Designing a nanobody against a dual specificity phosphatase

The target is the catalytic domain of a dual specificity phosphatase from Acidobacteriaceae: MIQVYPNLFVGSQDDYEMGRNEFGSWLVIQACKEPYHRQALGYTGRAVSKDHPEYLIAKRDNRLILNLVDAADPAYIPDEIMDTAISEIHAALARGQQVFVHCNQGHSRSPAIAMLYMGTHTDVLPLSFEDARVTFSGIYPPFAPAGGTSGFLRRRWLLLR

The starting nanobody, numbered sequentially along its chain, is: QVQLVESGGGLVRPGGSLRLSCAASGSIFSSAHNGWYRQAPGKQRELVARILTGGNTRYADSVKGRFTISRDNAKNAVYLQMNSLKPEDTAVYYCNAMDPFAPLSHYWGQGTQVTVSS

Predicted complex (target, then binder):
Amino acid sequence: MIQVYPNLFVGSQDDYEMGRNEFGSWLVIQACKEPYHRQALGYTGRAVSKDHPEYLIAKRDNRLILNLVDAADPAYIPDEIMDTAISEIHAALARGQQVFVHCNQGHSRSPAIAMLYMGTHTDVLPLSFEDARVTFSGIYPPFAPAGGTSGFLRRRWLLLR
Amino acid sequence: QVQLVESGGGLVRPGGSLRLSCAASGSIFSSAHNGWYRQAPGKQRELVARILTGGNTRYADSVKGRFTISRDNAKNAVYLQMNSLKPEDTAVYYCNAMDPFAPLSHYWGQGTQVTVSS
């Protein structure tokens, strides 16, 4: 896992599972429908009902668990998921808590959440999306966003400028 | 419900100064990120200056060194000091507040006109 901002770390499912016993005092954001959101709700089918109160987001102890897949189309990324994630990061960092954001491979969903946080709640990234993407890739070299996460970030950067 | 009211706009000659004020009502002011945006005729609205909850500031390149954003939490007010004004600074200036816990929830004032002309 890689530190991208003071007390903010990004990585993969493997990083989480290898360090699992050390995150007890951290906020852990799991940007993974599989396996973590499915396990939290306890369903075995392909999907849970959209009427389920935790359909988008589940909280378990120190984990914020997101129903997020690495979609090719930004239309499939709910603003509510991304905004809840970055607001929880903001609150956690304001109280001095360490935060770990991970997805399955650590290339798209989890770094996109961190980049969105840094653009929305800090001034460390450029106002141009293309410049911000380059700067963030220098901070987090594994960054390889899918079309959905890239398009979502581009749209959100337009709101910042 | 947050209300933002801008004041201090007007007509000024090139090289002059103006101070914009934004009075905020509502309980989220001290936890908000605040900003000043401007929109010139025929152009898209653009960020001029932003001040984060923690006090960090950011400026558009076109105004760096000439404009200063500040906040007074006791008065629920945000200010934009504009010095060395140029004709290209002519625009309607809007005060903005963003709730960090609802980042798509932006609150806007109605705007104040700034005109820089001989």

However plausible they seem, the structures and binding effects described here are computed predictions, not measurements.

Imagine a variant that differs from the template (the best design so far) only by R58Y. This CDR2 arginine forms a salt bridge with target D123, hydrogen-bonds to the backbone of D123 and L125, and rests against D123 and L127. How would the affinity compare? It is predicted to be far lower, and the template stays. The variant has no reliable modelled pose, so its contacts are unknown. Perhaps the long, rigid tyrosine fits poorly against a target loop that a flexible arginine can follow.

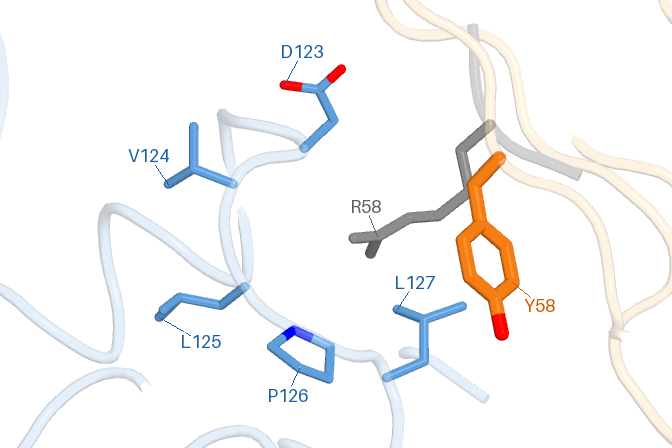
R58Y beside target residues D123 to L127, with the old side chain in gray, the new one in orange and the target in blue. Each close-up shows one of several predicted models, with close polar atoms joined by dashes; the text follows the consensus of the predictions, so the two can differ.

Binder L52, also in CDR2, lies against target T122 and D123. Would an L52Y variant outcompete the template? No, it would be expected to lose, so leucine stays. Again no trustworthy pose emerges. A reasonable inference is that leucine matches the shape of this spot and a large aromatic ring does not.

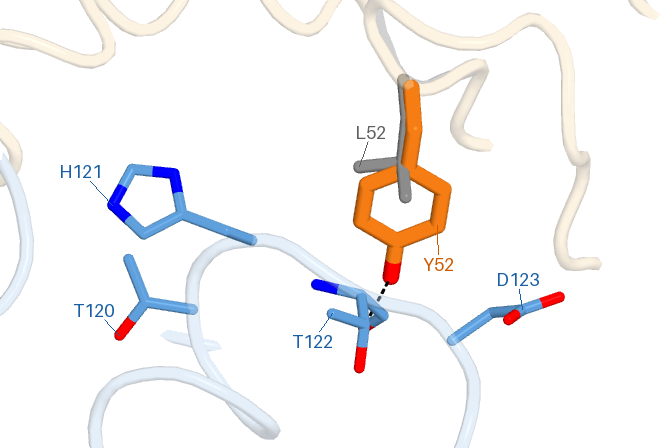
L52Y with target residues T120 to D123.

In CDR3, A102 only grazes target S87. Is the nanobody a worse binder after A102F? No, it is predicted to bind about the same, and the mutation is not kept. Phenylalanine makes just as little contact with S87, while the neighboring binder F101 loses its packing on target H90 and A91. The added ring seems to find no surface to cover.

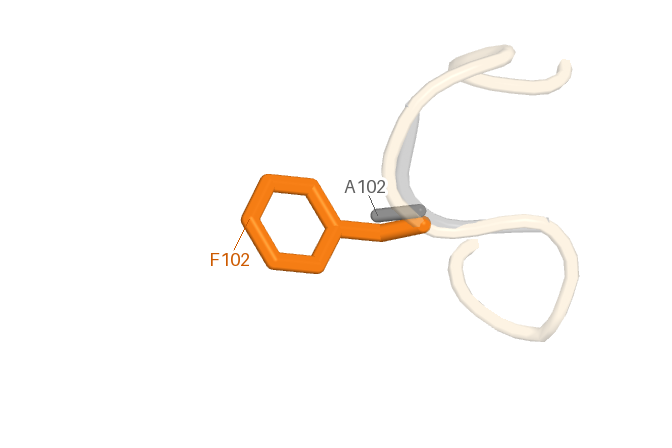
A102F, with no target residue near enough to be drawn.

Consider a variant carrying only T53D, at a CDR2 threonine that has no consistent contact with the target. How would its affinity compare with the template's? The prediction is higher affinity, and this variant becomes the template. The aspartate hydrogen-bonds to target H90. A carboxylate is a good acceptor for a histidine NH, and this new bond probably outweighs what CDR3 gives up: P103 no longer touches target I86, and L104 leaves target D79 and R156.

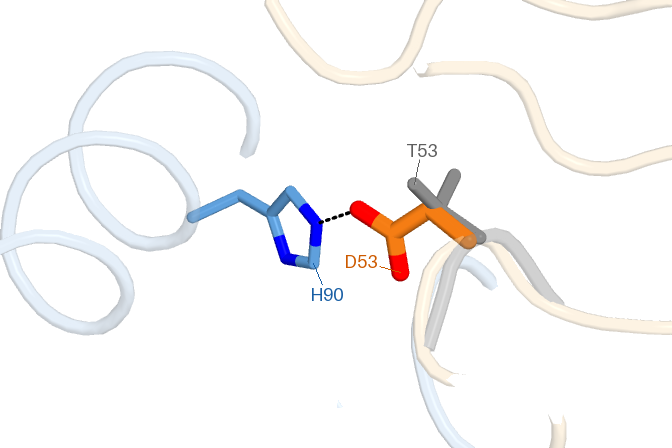
T53D with target H90.

In this template, P100 of CDR3 sits against target H90. Would P100V win a competition with it? Yes, the modelling suggests so, and V100 is carried forward alongside D53. Valine packs against both H90 and H121, and its backbone hydrogen-bonds to target S87. Elsewhere, framework Y37 gains a hydrogen bond to the backbone of target L160 and binder P103 settles onto I86 and T120, although F101 comes away from H90 and A91. Valine keeps a compact nonpolar side chain while lifting proline's restraint on the backbone, which may let the loop seat better.

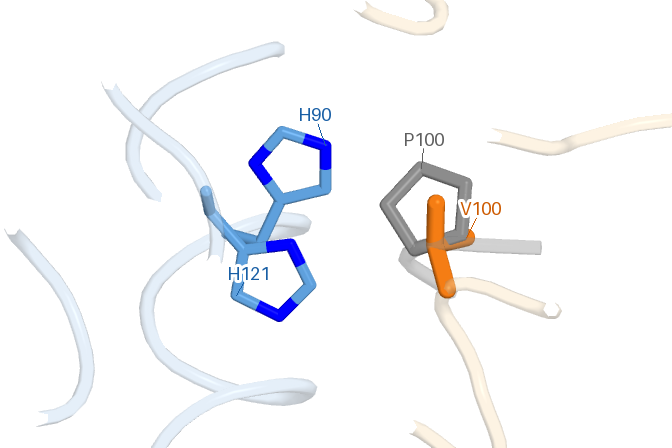
P100V with target H90 and H121.

Binder R58 now packs against target D123 and L127 and hydrogen-bonds to the backbone of L125. Does R58H make the nanobody bind worse? No, predicted binding is roughly unchanged, and the template keeps its arginine. Histidine retains the packing on D123 and L127 without the hydrogen bond, and framework L47 gains contact with target R161. A full positive charge therefore seems dispensable here, and tyrosine's trouble may have come more from its greater size.

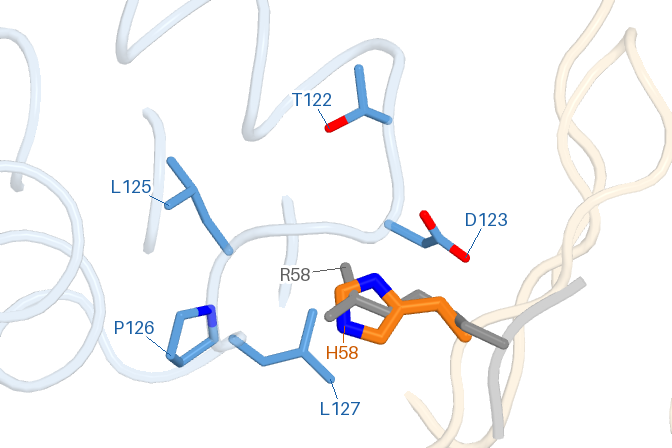
R58H with target T122, D123, L125, P126 and L127.

Suppose the only change is L104I, at a CDR3 leucine that in the current template touches target D79 and R156. Where would the affinity stand? It is predicted to be far higher, so I104 joins D53 and V100 in the template. Isoleucine holds both contacts, adds packing on target D83, and forms a backbone hydrogen bond to D83, while binder V100 loses its contact with H90. The two side chains are isomers, so shape is the likely cause. Branching closer to the backbone may position the loop better against the target helix that bears D79 and D83.

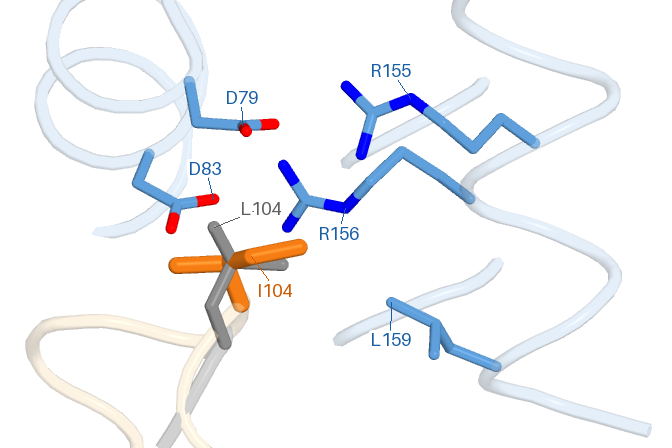
L104I with target D79, D83, R155, R156 and L159.

In the updated template, R58 has a salt bridge to target D123, along with its packing on D123 and L127 and its bond to the L125 backbone. Would an R58E variant outcompete it? No, it is expected to lose by a wide margin and is dropped. The nanobody adopts a different pose, in which the glutamate touches target P126 and L127, hydrogen-bonds to the L127 backbone, and lies near the like charge of D131. Repulsion from D123 probably drives the move. As histidine suggests, giving up the positive charge can be tolerated, but reversing it is another matter.

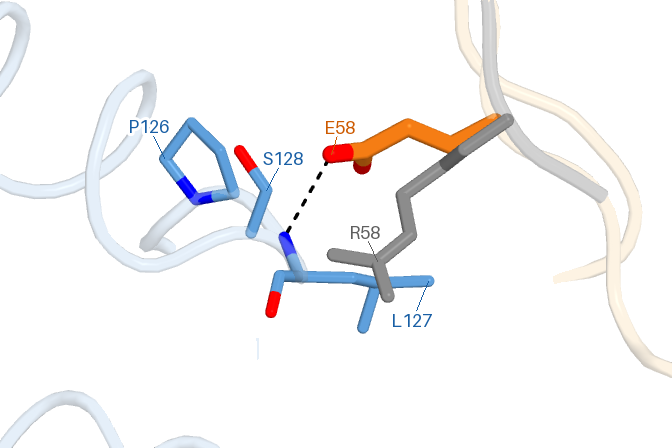
R58E with target P126, L127 and S128, the old binder overlaid on the new pose.

Another CDR2 arginine, R50, hydrogen-bonds to the backbone of target G119, T120 and T122 and makes a salt bridge with D123. Is binding worse after R50Y? Yes, the prediction is much worse, and R50 stays. Tyrosine makes no lasting contact, and binder P103 loses its hold on D83, I86 and T120. Some contacts do appear: binder H33 bonds to the T120 backbone, N56 bonds to D123, and V100 touches H90. They apparently cannot replace a guanidinium group, which is well suited to the exposed carbonyls at the end of a helix and to the acid beside them.

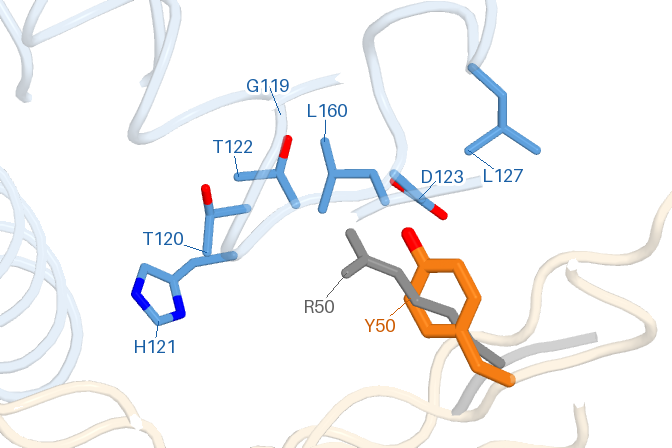
R50Y with target G119 to D123, L127 and L160.

Picture the template with P103Y alone. This CDR3 proline nestles against target D83, I86 and T120. How would the affinity compare? It is computed to be far lower, so the proline is retained. Tyrosine leaves those partners to pack against target E80 and hydrogen-bond to it. Binder H33 also stops packing on H121, and I104 loses D79. The site is probably too small for the ring, and the new hydrogen bond does not make up for the displacement.

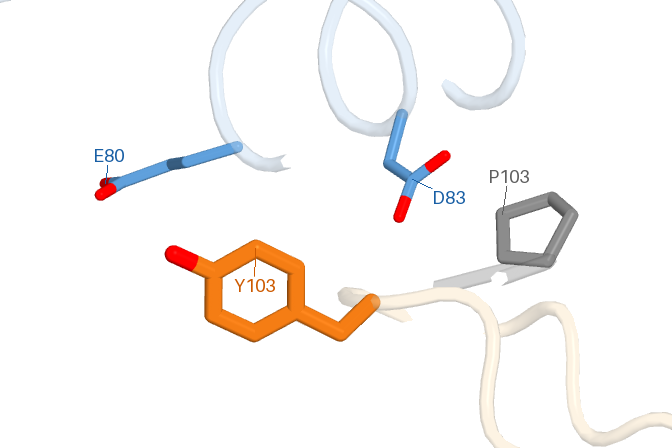
P103Y with target E80 and D83, the old binder overlaid on the new pose.

In CDR1, binder H33 both packs against target H121 and hydrogen-bonds to it. Would an H33D variant beat the template? No, it is predicted to fall far behind, and H33 stays. No dependable pose is found, so the reason is uncertain. Aspartate can pair with a histidine, as binder D53 does, but here it may be too short, lack the ring's packing surface, or bury a charge at too great a cost.

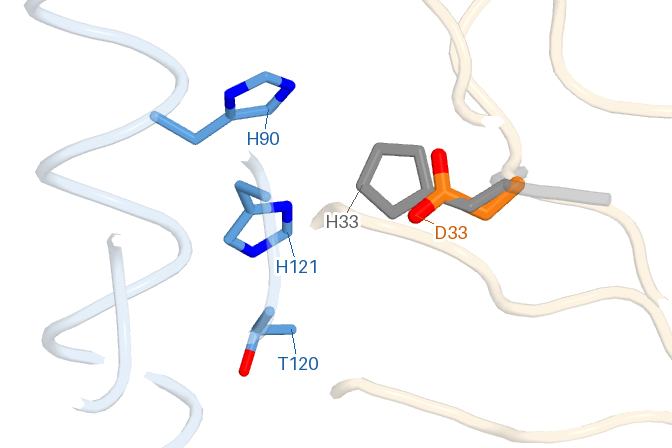
H33D with target H90, T120 and H121.

Return to binder P103 and its seat on target D83, I86 and T120. Does P103L leave the nanobody a worse binder? Yes, predicted binding is far weaker, and the template is unchanged. Like tyrosine, leucine ends up against target E80. Binder R50 also loses its bonds to the G119, T120 and T122 backbone and bonds to the L160 backbone instead. Being nonpolar is evidently not enough, and both substitutions point to a need for proline's compact shape or the bend it gives the loop.

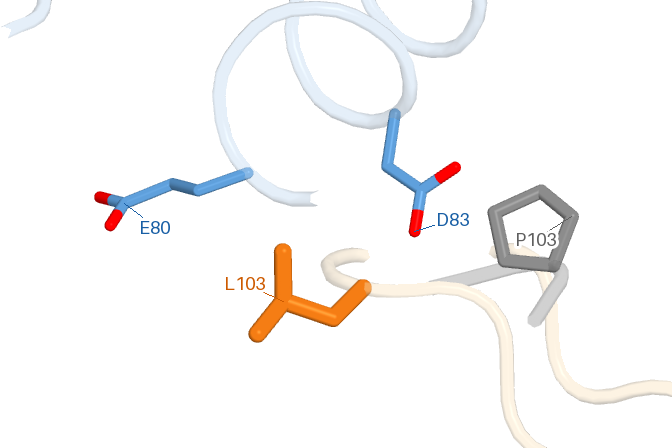
P103L with target E80 and D83, the old binder overlaid on the new pose.

Take a variant that differs only by L52V, where the binder's leucine now contacts target H121, T122 and D123. How would its affinity compare? Lower affinity is predicted, and leucine remains. Valine merely brushes H121, and binder R50 loses its bond to the G119 backbone. With valine apparently too short and tyrosine probably too bulky, the site seems to favor something of leucine's size.

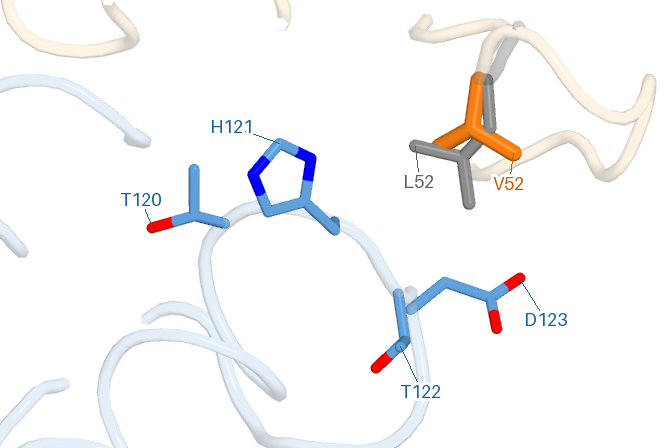
L52V with target residues T120 to D123.

Binder N56, in CDR2, has only a glancing contact with target D123. Would N56K outcompete the template? Probably not, as the two are evenly matched in the modelling, and the mutation is left out. Lysine scarcely touches D123 either, and no salt bridge forms. A charge on a flexible side chain at the rim of an interface may simply stay in the solvent.

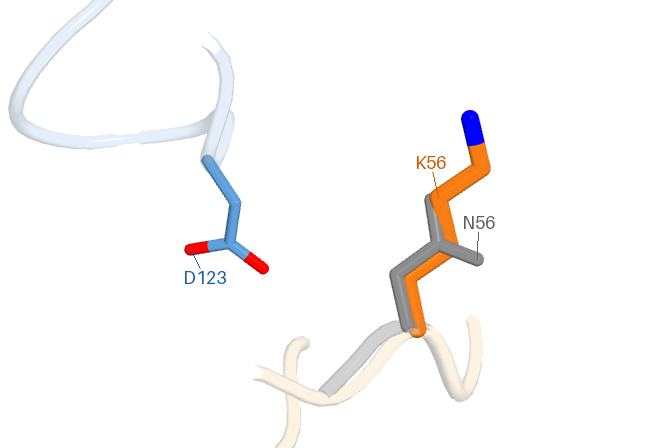
N56K with target D123.

In CDR3, M98 rests on target T120. Is the nanobody a worse binder after M98L? Yes, it is expected to bind less well, so methionine stays. The pose shifts and leucine lands on target L160. Binder H33 trades its contacts with H121 for a bond to the T120 backbone, and Y37 loses its bond to the L160 backbone, while R50 and R58 gain bonds to the backbone of L160 and D123, respectively. Methionine's slender, unbranched chain may fit where a branched one pushes the interface out of register.

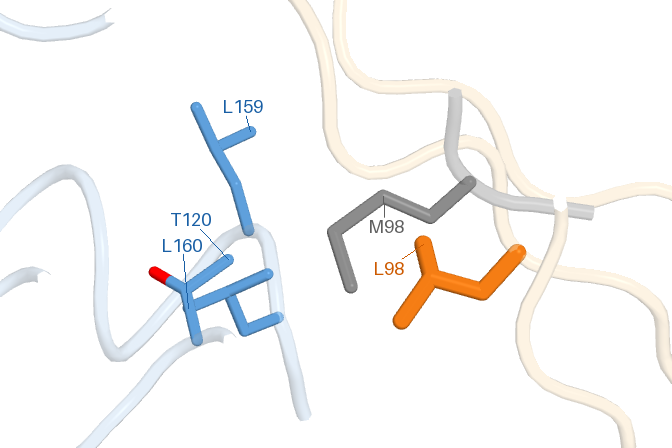
M98L with target T120, L159 and L160.

The best design overall carries T53D, P100V and L104I, and is predicted to bind far better than the starting nanobody, with a confidently modelled interface. Its sequence is: QVQLVESGGGLVRPGGSLRLSCAASGSIFSSAHNGWYRQAPGKQRELVARILDGGNTRYADSVKGRFTISRDNAKNAVYLQMNSLKPEDTAVYYCNAMDVFAPISHYWGQGTQVTVSS

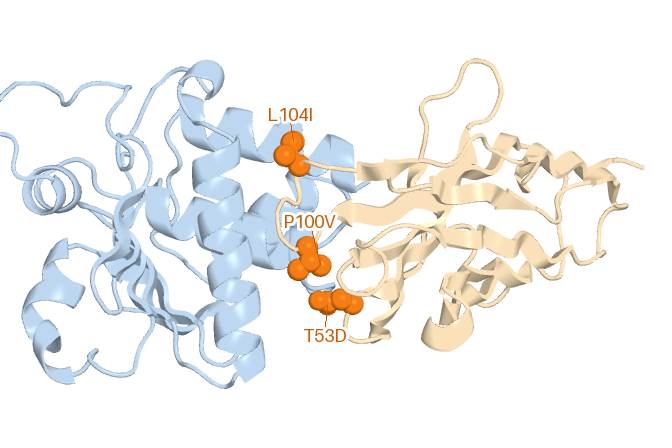
The final complex, with the target in pale blue, the binder in pale orange and the side chains that differ from the start as orange spheres.

Against this target, the predictions favor a binder that grips the stretch from G119 to L127. That calls for arginine at binder position 50 to meet the backbone and D123, histidine at 33 against H121, leucine at 52, and slender methionine at 98 over T120. Position 58 takes arginine or histidine. Framework Y37 and L47 add contacts near the target's C-terminus.

Along the target helix from D79 to H90, the predictions favor compact side chains: valine at binder position 100, proline at 103 and isoleucine at 104, with backbone hydrogen bonds to S87 and D83. An aspartate at 53 supplies a partner for H90. The changes to avoid are acids at 33 or 58, tyrosine at 50, 52 or 58, a shorter side chain at 52, leucine at 98, and larger residues at 103. Extra bulk at 102 or a positive charge at 56 brings no predicted gain.